A phenylalanine in a loop of the target, flanked by helices bearing leucine, isoleucine and methionine, marks this site on a MerR family transcriptional regulator from Gammaproteobacteria. The binder is a 66-residue minibinder that presents two helices to it. All structures and outcomes here are computed, and none has been tested by experiment.

Target sequence: MLIGRVAELTGATRKAIRHYESIGLIPEPERSGTYRIYNELDVSVIAMIRQAQVLGFTLKELKEIVSIKIKKKNYQLILLVH

Starting binder: HMTLKELKEYRRALEPHLKSAEDIVEGLKDDDSGKAKQAKDFFRNAADLVRGRIEEVQAAEKVAAQ

Folding the sequences together gives this model.
Amino acid sequence: MLIGRVAELTGATRKAIRHYESIGLIPEPERSGTYRIYNELDVSVIAMIRQAQVLGFTLKELKEIVSIKIKKKNYQLILLVH
Amino acid sequence: HMTLKELKEYRRALEPHLKSAEDIVEGLKDDDSGKAKQAKDFFRNAADLVRGRIEEVQAAEKVAAQ
Repeated sequence: MLIGRVAELTGATRKAIRHYESIGLIPEPERSGTYRIYNELDVSVIAMIRQAQVLGFTLKELKEIVSIKIKKKNYQLILLVH
Repeated sequence: HMTLKELKEYRRALEPHLKSAEDIVEGLKDDDSGKAKQAKDFFRNAADLVRGRIEEVQAAEKVAAQ
């Protein structure tokens, strides 16, 4: 589905969804040409991010959790290669 | 500063979202696709975040009730 439908389903704005991608809170979506393509799992993730913000969680708090896990995973990969 | 009533209302608003995240992880337990693995990781982390907040609010409820 395209970003407009995702925005309707999740309550997030199109700008917010693009922002989540740009800060690494969600992975880059699949593409068909220039269009971002989202599946039901992407919708569930974006909906949870939006609901967490409604409940008073900041994007900084959400990003720190994702960043910590990504950093640990990348560090472990670097050690294995080295 | 939150009152005891406000703390209880906030905790009760958080609880369904914890359950929803846990149910999504459980519903994906047999899906080993890359997308499903990424989603399970996200919802596990989200559940941990929400659970931590619920525990903080519960501790504040105990203090406010004294």

Each trial mutates the best design so far, called the parent.

Trial 1 makes K35->Q in the binder's second helix, where the lysine forms a salt bridge with target D42. As long as this mutation is included, the binder is predicted to track the parent closely. The glutamine hydrogen-bonds to target N39 and packs on L41, which probably offsets the lost bridge. The parent stays.

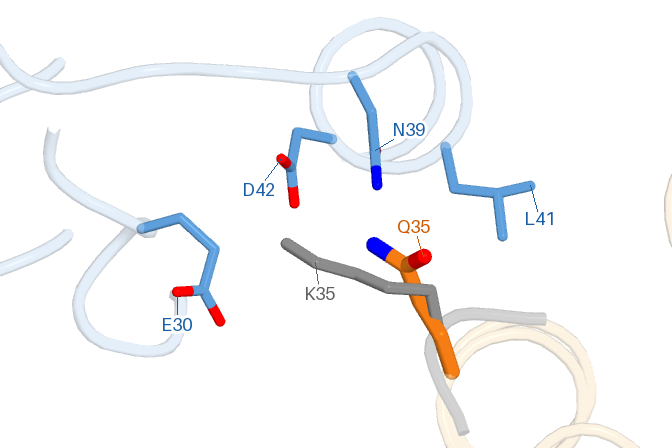
K35->Q near target N39, L41 and D42, with the old side chain gray, the new one orange and target residues blue. Dashes in these pictures mark polar contacts in a single prediction; the discussion ignores those that don't recur across predictions.

Trial 2 combines H17->R, F42->L and L49->R. The histidine, in the first helix, touches target Q51 and L55; the phenylalanine covers V45, M48 and I49; the leucine meets F57 and I65. The predicted verdict is a far worse binder. No reliable pose emerges. Adding charges against a greasy surface while shrinking a hydrophobic side chain could explain this, but the effects cannot be separated.

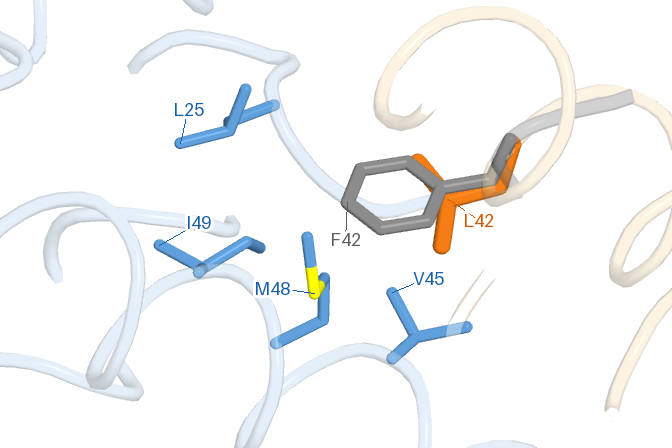
F42->L laid onto the parent's pose, near target V45, M48 and I49.

Trial 3 makes G34->D at a second-helix position with no steady target contact. In predicted binding, this is a large step backward. The model cannot place the binder with confidence, and the contacts offer no explanation.

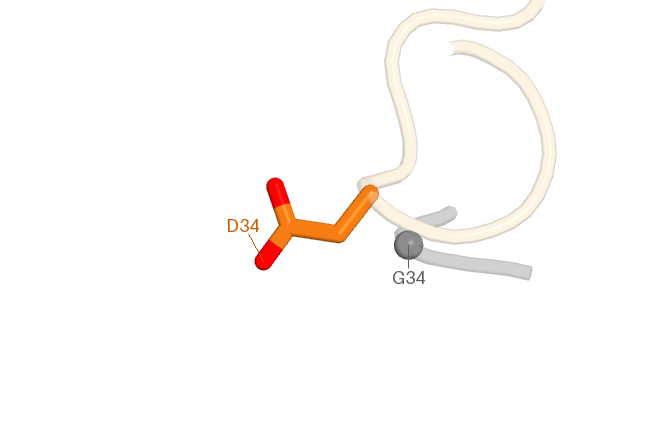
G34->D, with no target residue close enough to draw.

Trial 4 pairs G34->D with N45->G, removing an asparagine that packs on target I65. With both included, the binder is expected to outbind the parent, and both are carried forward. Binder D34 makes no steady contact, and G45 only grazes target I65 and K69. Since G34->D alone fares badly, the glycine makes the difference in this background, perhaps by letting the helix settle closer.

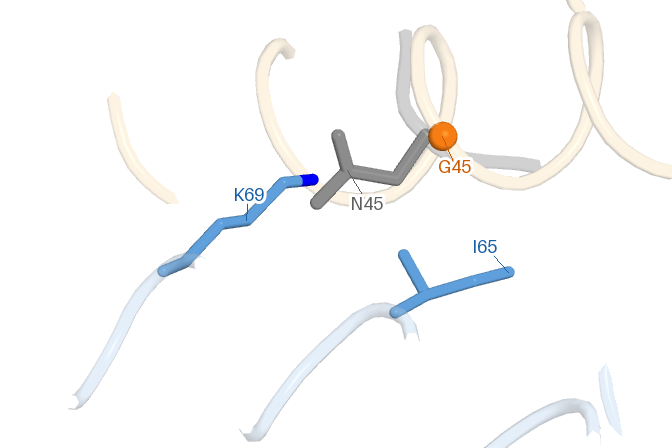
N45->G beside target I65 and K69.

Trial 5 makes R53->L. The arginine lies against target F57 and forms a salt bridge with E61. The result is probably a much worse binder, for which no dependable pose is found. Leucine could pack on an aromatic ring, but it is shorter and uncharged, so the lost pairing with E61 is a likely cause.

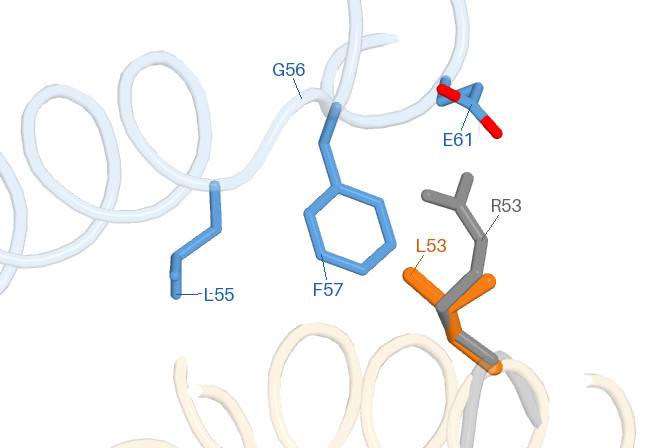
R53->L laid onto the parent's pose, near target F57 and E61.

Trial 6 makes H17->F, replacing the ring that rests on target Q51 and L55. In predicted binding, this is an improvement, and it is kept. The phenylalanine retains those partners and adds target M48 and A52, while binder K35 gains contact with target L41. A larger, nonpolar ring seems to cover this mostly hydrophobic patch more fully.

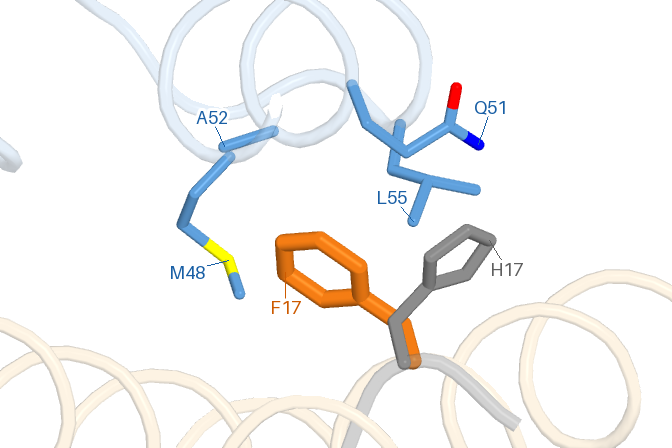
H17->F against target M48, Q51, A52 and L55.

Trial 7 makes D41->L, where the binder's aspartate lies against target K69. With this mutation, the binder is expected to stay level with the parent, which is retained. Leucine also packs on K69, suggesting that contact with the lysine's carbon chain serves about as well as a negative charge.

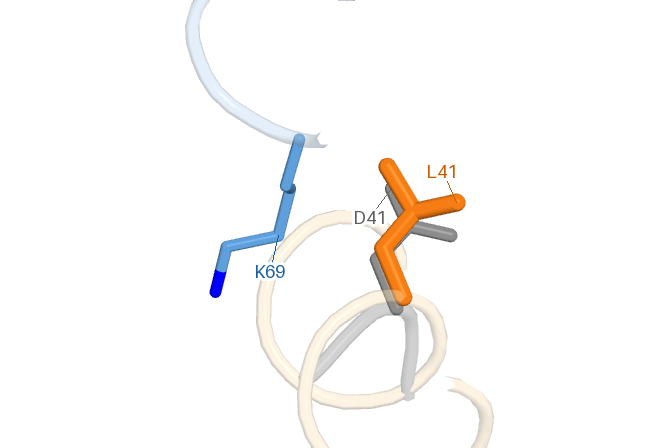
Binder D41->L beside target K69.

Trial 8 makes F17->R, exchanging the ring that covers target M48, Q51, A52 and L55. The prediction is a far worse binder. The pose changes, and the arginine now touches target G56 and F57 and forms a salt bridge with E61. The charge apparently suits the original patch poorly, and the new bridge does not make up the loss.

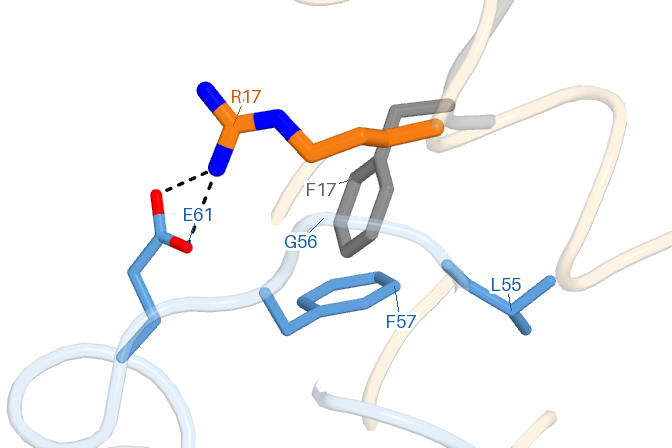
F17->R near target G56, F57 and E61, with the parent laid onto the new pose.

Trial 9 combines A13->M and A39->F. The first alanine just brushes target L55, and the second packs on L41. In predicted binding, the pair is a step backward. The methionine packs on target L55, and the phenylalanine reaches P27, L41 and V45. Added contact is evidently not enough; crowding is possible, but neither mutation can be singled out.

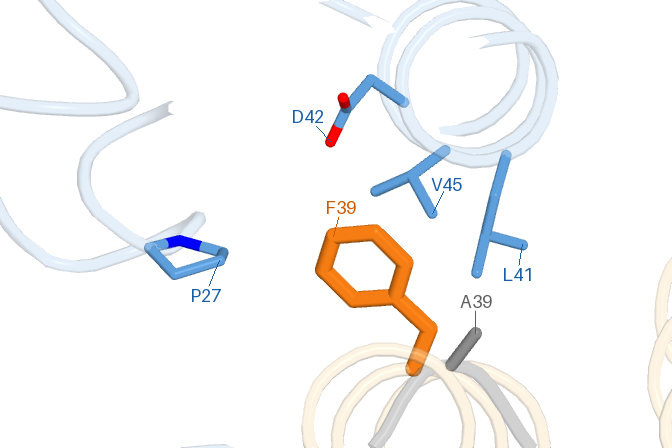
A39->F among target P27, L41, D42 and V45.

Trial 10 makes Q38->W, replacing a second-helix glutamine that scarcely reaches target K69. With it, the binder is predicted to outbind the parent, and the mutation is carried forward. Tryptophan packs on target I26 and P27, in a loop, and on V45. Its broad ring probably buries enough unused nonpolar surface to outweigh a contact lost between binder F42 and target M48.

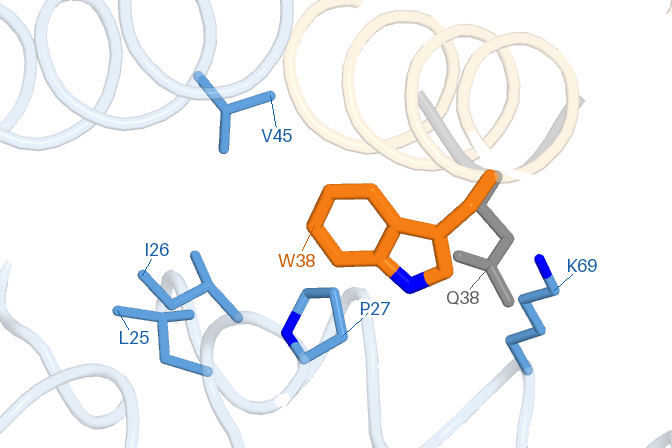
Q38->W near target I26, P27, V45 and K69.

Trial 11 combines F17->Y, W38->R and A46->R. The phenylalanine covers the patch around target A52, the tryptophan lies on I26, P27 and V45, and the alanine grazes M48 and I65. This is probably a much worse binder, and it has no trustworthy pose. Each mutation brings polarity to a largely nonpolar surface, though their separate costs are unknown.

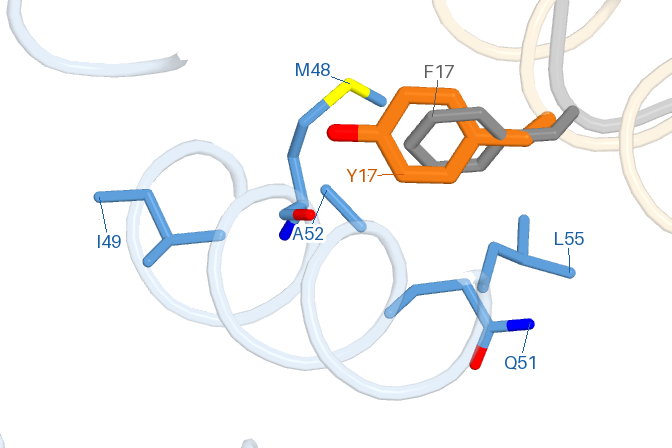
F17->Y laid onto the parent's pose, near target M48, Q51, A52 and L55.

Trial 12 makes V50->K, where the valine packs on target F57. In predicted binding, this is a large setback. The lysine still touches F57, and binder F42 regains target M48, so lost contacts are not the explanation. A charge may be costly beside the ring and so near the binder's own R53.

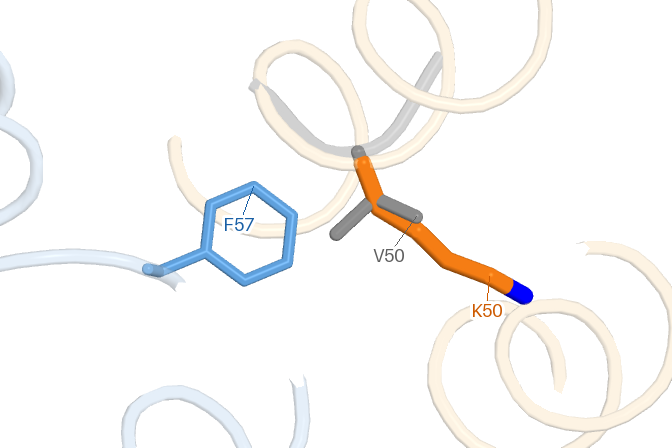
V50->K beside target F57.

Trial 13 combines K35->Q, D41->N and V50->I. The lysine touches target N39 and L41 and pairs with D42, the aspartate pairs with K69, and the valine meets F57. With all three, the binder is expected to outbind the parent, and it becomes the new parent. Binder Q35 hydrogen-bonds to target N39 and D42 and packs on L41, binder N41 rests on K69, and I50 only grazes F57. Binder F42 also recovers target M48. Neutral polar groups apparently serve in place of both salt bridges, but no single mutation earns the credit; K35->Q alone made little difference earlier.

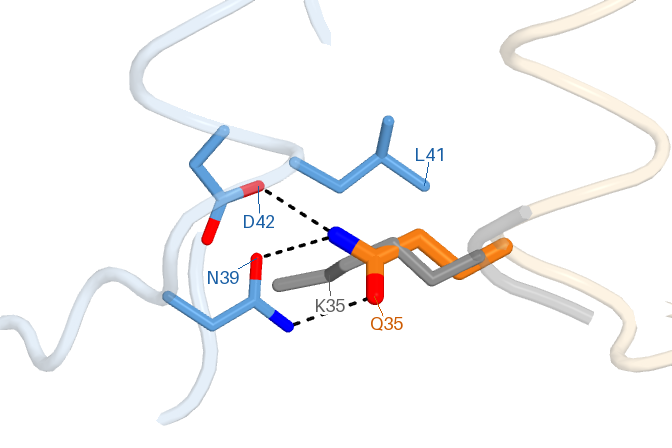
K35->Q near target N39, L41 and D42.

Trial 14 makes L49->F, where the leucine sits among target F57, E61 and I65. The predicted result is a far worse binder. Phenylalanine touches the same residues, so the contacts do not show why. Its rigid ring may be too bulky for a space that leucine already fills.

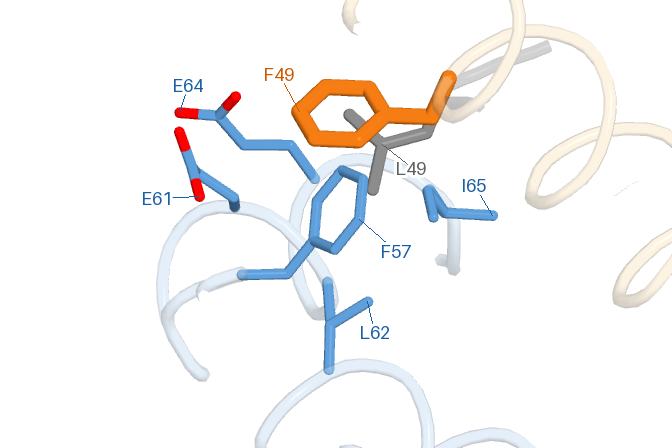
L49->F among target F57, E61, L62 and I65.

Trial 15 makes A13->K, where the alanine lightly touches target L55. In predicted binding, this is neither a gain nor a loss, and the parent stays. Lysine packs on L55, probably using its carbon chain while its charge remains in solvent.

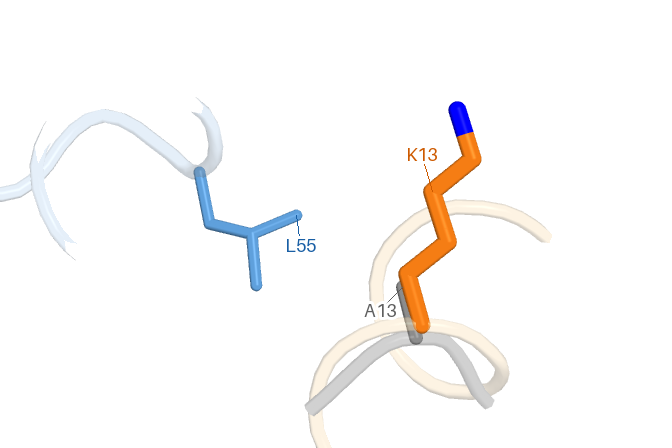
A13->K beside target L55.

Trial 16 combines F17->R and G45->L. The phenylalanine covers target M48, Q51, A52 and L55, and the glycine skims I65. With these mutations, the binder is expected to fall far short of the parent. No convincing pose forms. F17->R was damaging by itself in trial 8, so little can be concluded about the leucine.

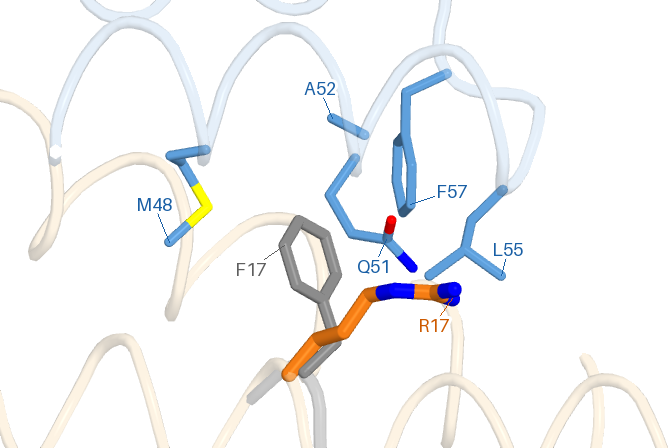
F17->R laid onto the parent's pose, near target M48, Q51, A52 and L55.

Trial 17 combines K37->L and A46->P. The lysine makes only glancing contact with target L79, as does the alanine with M48 and I65. The prediction is a much worse binder, with no settled pose. Proline lacks the backbone hydrogen that a helix needs and may distort the second helix, although it is not tested alone.

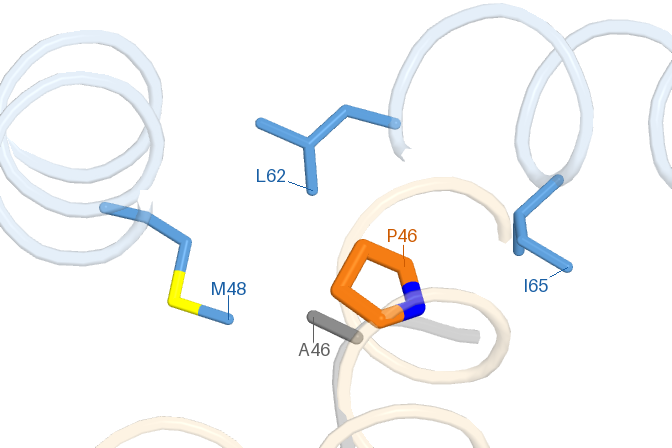
A46->P laid near target M48, L62 and I65.

The best design is that of trial 13, carrying H17->F, G34->D, K35->Q, Q38->W, D41->N, N45->G and V50->I. It is predicted to bind far better than the start, with a confidently modelled interface.

Final binder: HMTLKELKEYRRALEPFLKSAEDIVEGLKDDDSDQAKWAKNFFRGAADLIRGRIEEVQAAEKVAAQ

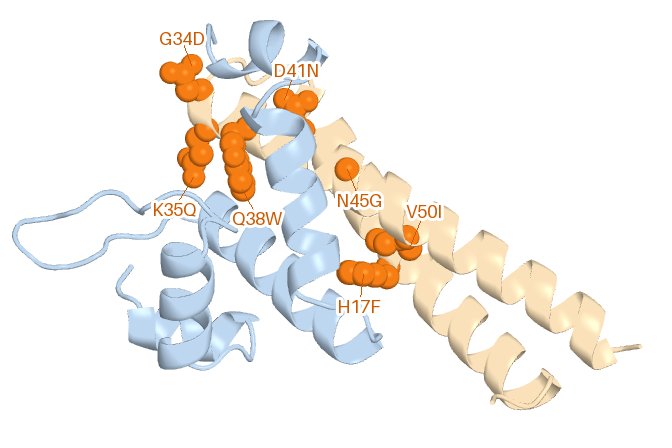
The final complex, with the target pale blue, the binder pale orange and side chains that differ from the start as orange spheres.

For this target, the predictions favor a hydrophobic center with polar partners at its edges. Binder F17 covers target M48, A52 and L55, and W38 reaches I26, P27 and V45. Between them, binder F42 and F43 lie over target V45 and M48, while L14 and L49 meet F57. At the margins, binder Y10 hydrogen-bonds to the backbone of target L55, and L28 and A39 pack on L41, though several of these residues are never varied alone.

The models favor keeping arginine at binder position 53 for target E61. Neutral amides serve at positions 35 and 41, glycine suits 45 when D34 is present, and position 13 tolerates lysine. They disfavor positive charge at 17 or 50, an aromatic ring at 49 and, less certainly, proline at 46. Extra bulk appears most useful where nonpolar target surface is still uncovered.